Engineer: The target is a right-handed beta helix domain-containing protein from unclassified Methylococcaceae: MYELTVSGDIEIYGYEIAIDDLKGINVQDSYIGRNLIVESNAVRNINLAYNQVGKNIIVKRNDTIASMWVEGNTAGNRVVCKGNIPVPTNNKANFAPKGVEGQCADLI

The starting binder is an antibody Fv: VH: QVQLVQSGAEVKKPGASVKVSCKASGYTFTHQSIHWVRQAPGQGLEWMGRIDPEEGRAKYAPRLQDRVTMTRDTSTSTVYMELSSLRSEDTAVYYCAREKKRKIDYWGQGTTVTVSS VL: DVVMTQSPLSLPVTLGQPASISCKSSQSLVEFRGVTFLNWFQQRPGQSPRRLIYEASKRSSGVPDRFSGSGSGTDFTLKISRVEAEDVGVYYCMQNLLLPFTFGQGTRLEIK

Predicted starting complex, target first:
Amino acid sequence: MYELTVSGDIEIYGYEIAIDDLKGINVQDSYIGRNLIVESNAVRNINLAYNQVGKNIIVKRNDTIASMWVEGNTAGNRVVCKGNIPVPTNNKANFAPKGVEGQCADLI
Amino acid sequence: QVQLVQSGAEVKKPGASVKVSCKASGYTFTHQSIHWVRQAPGQGLEWMGRIDPEEGRAKYAPRLQDRVTMTRDTSTSTVYMELSSLRSEDTAVYYCAREKKRKIDYWGQGTTVTVSS
Amino acid sequence: DVVMTQSPLSLPVTLGQPASISCKSSQSLVEFRGVTFLNWFQQRPGQSPRRLIYEASKRSSGVPDRFSGSGSGTDFTLKISRVEAEDVGVYYCMQNLLLPFTFGQGTRLEIK
């Protein structure tokens, strides 16, 4: 997903791919009016980058064999990362006035 | 300051199991993954696996996955690595190490495990 | 598995002289965002490893600027511009792009 505008929520849940599959989850440069929720996915990589999210970014119990990026996002409320393998990383800070929490706490 | 303190040296016979502990302090234990890496005498480093302490989810090196189990106790901020069906080639120093932002930054002092008849 | 190959395996150096260690990976360590997942560790005698370099060229906090990393794709180099006595030890490259993470064989740096 790239340069999208969505008035409501985006929820990406339960994706499982074969170990040789090169597919990942990408939500980048997007506007999301409410929540961005990425939970319980087993994919090659996850990239959540440079999004404007009206409420929360929630990243829970995802599993990747390569990278997991939560980078440069602005959330209206919180960014919460819990139970992910690997722990998410960034090169650009995330911003959320009510907190960047859990595994993502140092991505500010 | 971040510190990882491991349990003491172990001597085991082939076929036994060993359980090594790694107590973390100086950071929020559940927010960062812990890796295990071993080093046989005079040899290089071998990655064994990693565990997410919050939910106890782990990933293991394929070569070891049938024999290794990683667990944690969040009340004591401690990670455990158990290696079963020990062989003489499992003789090594076993290290725990913390990952933050995809970087392994702090290491425990190491635990020597010796497997001999 | 990604194979990491270091050379030389033994590196005697005169104090104050430069040192250079090579590491080659069996596949590219650059991920889709252009970040290179190659690290260098130092293990001094009797000590745990210590990270010197991450992302191929970035120095970890507290690492002297005489250490530098370079390279791209599959070929990487660690350089020490002026070797000091405290630099004695074994140096490992490591890839953290794909599980399982893998290390080079190590390069033992010694003072002549």

How does it sit?

Analyst: Every structure and binding outcome here is computed, not measured. Numbering runs sequentially along each chain; binder residues carry VH or VL, and the rest are the target's.

VH lies mostly against loops. In CDR-H2, VH E54, E55 and R57 form salt bridges with target K82, R61 and D63, respectively. In CDR-H3, VH K100 pairs with D106 and VH K101 hydrogen-bonds to N90. CDR-L1 covers a strand surface around target N47, W69 and E71, while VL L98 rests on A66.

Engineer: With that as the parent sequence, what does VH Q32S/R102H do?

Analyst: It is predicted to be neutral, so the parent sequence stays. The shorter VH S32 loses the hydrogen bond to D106. VH H102 trades a bond to the A66 backbone for bonds to the M68 and V87 backbones and nearby packing, while the VH E55 salt bridge disappears. Gains and losses may cancel.

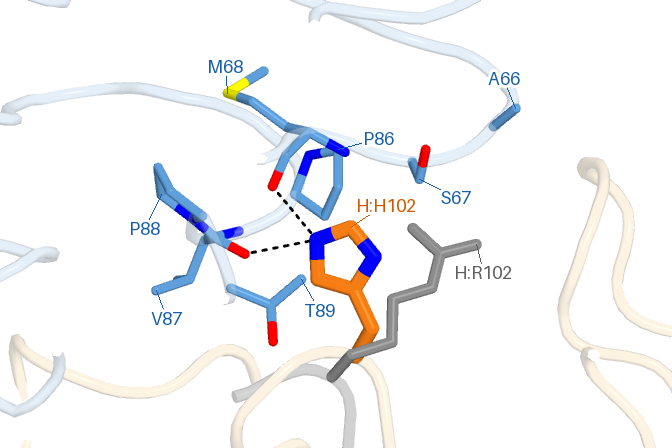
VH R102H, with the old side chain gray, the new one orange and target residues including A66, M68 and V87 blue. Only one of the repeated predictions is pictured each time, with dashes for its possible hydrogen bonds; the discussion ignores those that don't recur across predictions.

Engineer: What about VH E54G/K101T with VL E31K?

Analyst: Predicted binding is weaker, and the mutant is dropped. It has no reliable placement, so its contacts are unknown. The swaps remove side chains that paired with K82 and hydrogen-bonded to N90, S67 and W69, and any of those losses could matter.

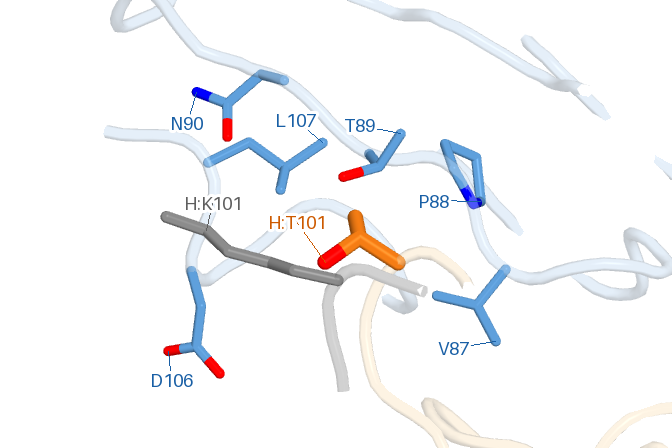
VH K101T overlaid on the parent's pose, near target T89, N90 and L107.

Engineer: And VL L98Y alone?

Analyst: This swap is predicted to strengthen binding and enters the parent sequence. Leucine lay against A66; tyrosine reaches I65 and R44, hydrogen-bonding to the latter. Its longer, hydroxyl-tipped side chain plausibly suits this partly polar, partly hydrophobic patch. VL L97 takes over at A66, and VH R102 gains contact with P86.

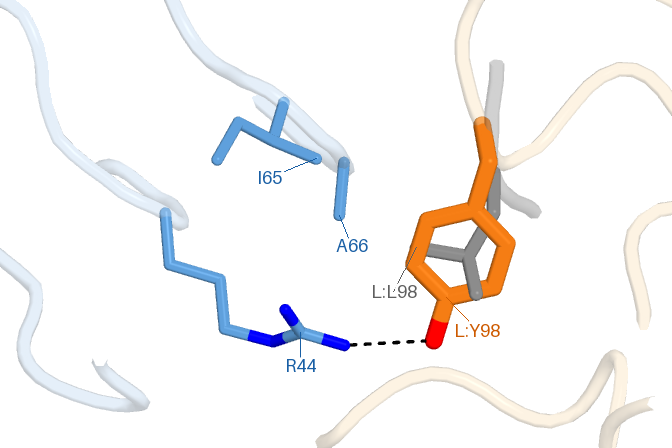
VL L98Y beside target R44, I65 and A66.

Engineer: How does VH R50L with VL E31D fare?

Analyst: The predicted effect is positive, and both swaps are kept. VH L50 gives up P86 but stays against I85, where a hydrophobic neighbor may fit better than a charged one. VL D31 keeps the hydrogen bonds to S67 and W69 with a shorter side chain, though it no longer packs against W69. Elsewhere, contacts form with G83, V87 and T89. Neither swap can be credited alone.

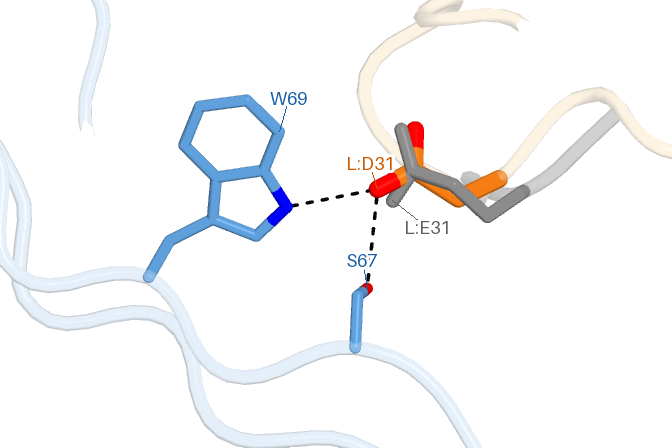
VL E31D with target S67 and W69.

Engineer: What happens with VH D52E and VL R33K?

Analyst: The mutant is expected to be a stronger binder and becomes the parent sequence. Both swaps preserve charge. The longer VH E52 reaches I85 as well as G83, while VL K33 keeps arginine's hydrogen bond to N47, contact with W69 and salt bridge to E71. The added packing may help, but it isn't isolated.

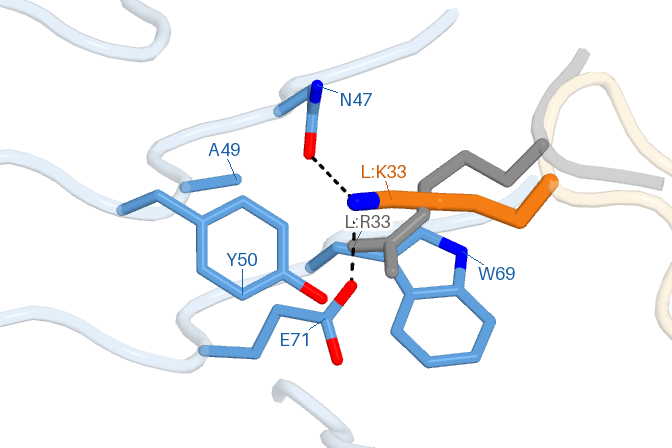
VL R33K facing target N47, W69 and E71.

Engineer: And VL F32S/K33N?

Analyst: That pair is predicted to be deleterious and is set aside. The VL F32 ring covered N45, N47 and W69, whereas serine only grazes N45. VL N33 still meets W69 but loses the N47 hydrogen bond and E71 salt bridge. These smaller side chains probably cannot span the strand surface.

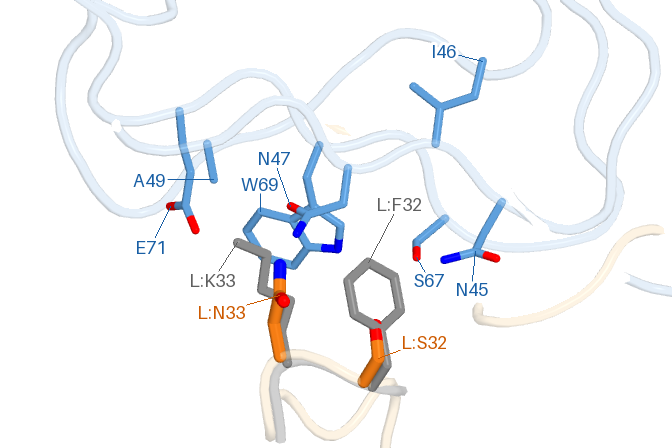
VL F32S/K33N near target N45, N47, W69 and E71.

Engineer: What does VL F37Y/Y98L give?

Analyst: Predicted binding is stronger, so both carry forward. The hydroxyl added at VL 37 allows a hydrogen bond to S67. VL L98 loses the R44 bond but lies against I65 and A66. VL L99 also gains packing against I65, while VH K59 loses its salt bridge to D63. Since tyrosine earlier beat leucine at VL 98, either VL Y37 outweighs the reversal or the preference depends on the surroundings.

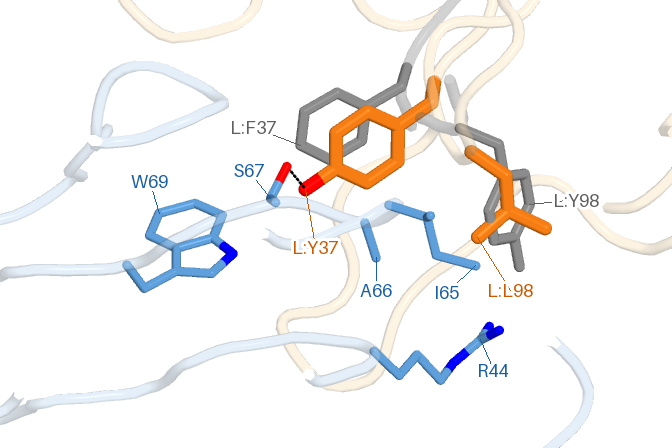
VL F37Y/Y98L with target R44, I65, A66, S67 and W69.

Engineer: How about VH H31R/E54H with VL L97K?

Analyst: It is expected to be a far weaker binder, and the parent sequence stands. The Fv sits differently: VH R31 leaves G102 for a salt bridge with D20, and VH H54 leaves K82 and merely brushes N45. VL 97 is marginal before and after. The new charge pair apparently cannot replace the old arrangement, and which swap causes the move is unclear.

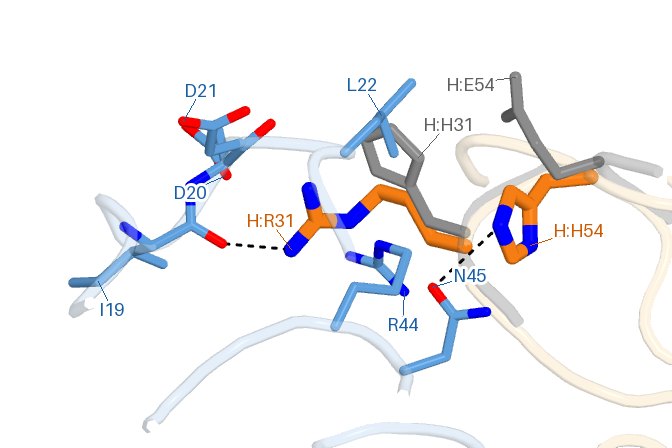
VH H31R/E54H near target D20, L22, R44 and N45, with the old binder laid onto the new pose.

Engineer: And VH E99H with VL K33Y/Y37F?

Analyst: This combination is predicted to be beneficial and becomes the parent sequence. VL Y33 gives up the E71 salt bridge but keeps the N47 hydrogen bond and lies across N47, W69 and E71, suggesting that broad coverage can replace charge here. VL F37 loses the S67 bond, and VH H99 stays against V87. VH R102 shifts from I65 and A66 toward W69 and T89. The swaps' contributions can't be separated.

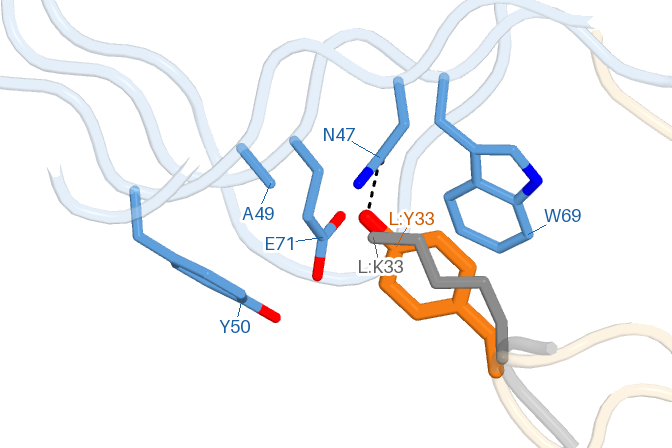
VL K33Y beside target N47, W69 and E71.

Engineer: What does VL F32L change?

Analyst: Predicted binding is about the same, and phenylalanine stays. Leucine rests against N47 just as the ring does, so aromaticity seems unnecessary here. VH K101 loses its packing against N90 at no evident cost.

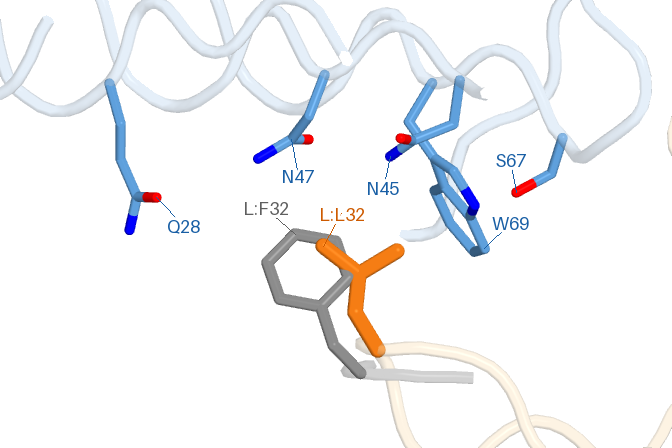
VL F32L near target N45, N47 and W69.

Engineer: What about VH E52N with VL Y33S?

Analyst: The predicted effect is strongly negative, so neither is kept. VH N52 retains its packing and adds hydrogen bonds to the G83 and N84 backbones. VL S33 keeps W69 but loses N47 and E71, as asparagine did there. That pattern points toward the short VL side chain, although removing the VH charge may also hurt.

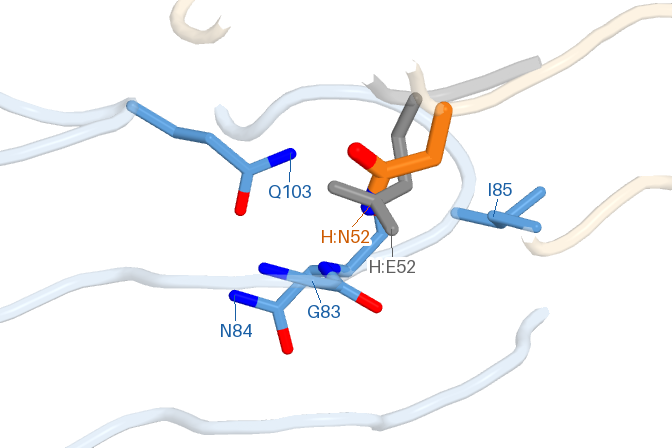
VH E52N with target G83, N84 and I85.

Engineer: And VH E54S with VL D31I?

Analyst: Together they are predicted to weaken binding, leaving the parent sequence unchanged. VH S54 still meets K82 and adds a bond to the G83 backbone. VL I31 contacts N45, but its hydrocarbon side chain cannot accept the hydrogen bond from W69 that aspartate did. That is a plausible cause, though not an isolated one.

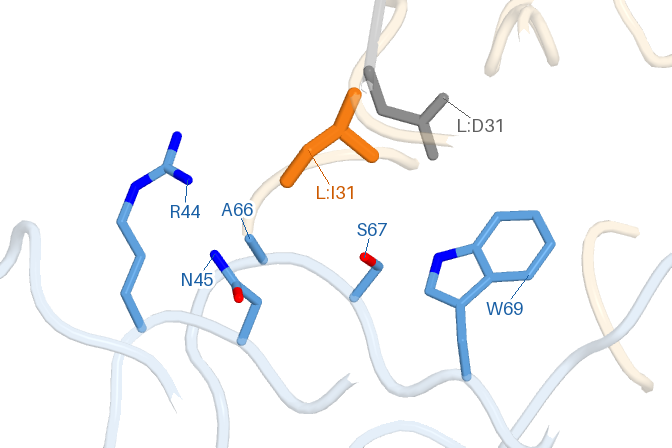
VL D31I near target N45, S67 and W69.

Engineer: How does VH K101L do by itself?

Analyst: It is predicted to be deleterious, so lysine remains. Lysine runs along T89, N90 and L107 and hydrogen-bonds to the side chain and backbone of N90. Leucine only skims this region. The site appears to favor a long side chain with a hydrogen-bond donor at its tip.

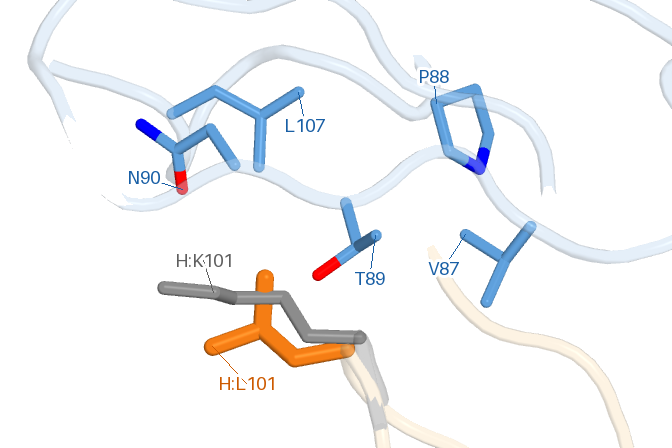
VH K101L beside target T89, N90 and L107.

Engineer: What about VH R57K with VL L99V?

Analyst: The mutant is expected to be a weaker binder and isn't adopted. VH R57 linked D63 with the G83 backbone; lysine instead bonds to the R61 backbone and touches I85, while VH K59 picks up D63. VL V99 keeps the backbone hydrogen bond with I65 and adds packing there. Arginine's branched tip may matter beyond its charge, though the VL swap could contribute.

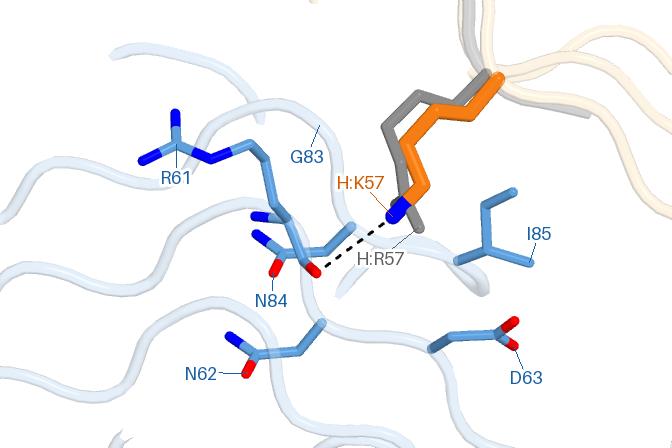
VH R57K among target R61, D63, G83 and I85.

Engineer: And VH T30Y/R57N with VL F37T?

Analyst: Predicted binding is far weaker, and the parent sequence is retained. No dependable pose emerges, so new contacts can't explain it. Beforehand, VH T30 had no consistent contact and VL F37 only slight ones, while VH R57 made a salt bridge that asparagine cannot. That loss is a suspect, as are changes in loop support.

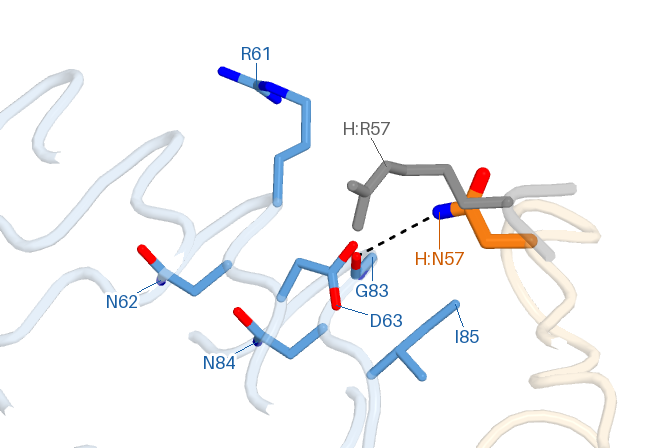
VH R57N with target R61, D63 and G83.

Engineer: Which design comes out best overall?

Analyst: The one carrying VH R50L/D52E/E99H and VL E31D/R33Y relative to the start. It has a confidently modelled interface and far stronger predicted binding: VH: QVQLVQSGAEVKKPGASVKVSCKASGYTFTHQSIHWVRQAPGQGLEWMGLIEPEEGRAKYAPRLQDRVTMTRDTSTSTVYMELSSLRSEDTAVYYCARHKKRKIDYWGQGTTVTVSS VL: DVVMTQSPLSLPVTLGQPASISCKSSQSLVDFYGVTFLNWFQQRPGQSPRRLIYEASKRSSGVPDRFSGSGSGTDFTLKISRVEAEDVGVYYCMQNLLLPFTFGQGTRLEIK

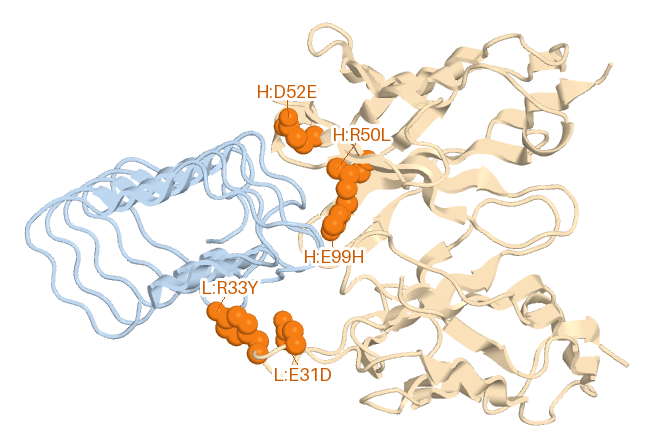
The final complex, with the target pale blue, the binder pale orange and side chains that differ from the start as orange spheres.

Engineer: So what does this target want from a binder?

Analyst: On the strand surface around N47, W69 and E71, the predictions favor a hydrogen-bond acceptor such as aspartate at VL 31, phenylalanine or leucine at VL 32, and a large side chain that bonds to N47, such as tyrosine, at VL 33. Preferences at VL 37 and VL 98 are less settled.

Along the loops, they favor lysine at VH 101 for N90, which a single swap supports, and arginine at VH 57 for D63 and G83. Leucine at VH 50 and glutamate at VH 52 cover I85. VH E55 and VH K100 supply opposite charges to R61 and D106, though neither is varied.

The predictions argue against short side chains at VL 33, isoleucine or lysine at VL 31, replacing VH R57 or K101, and combinations that pull VH away from G102 and K82. Most of this comes from grouped swaps, so it is firmer for the combinations than for any one residue.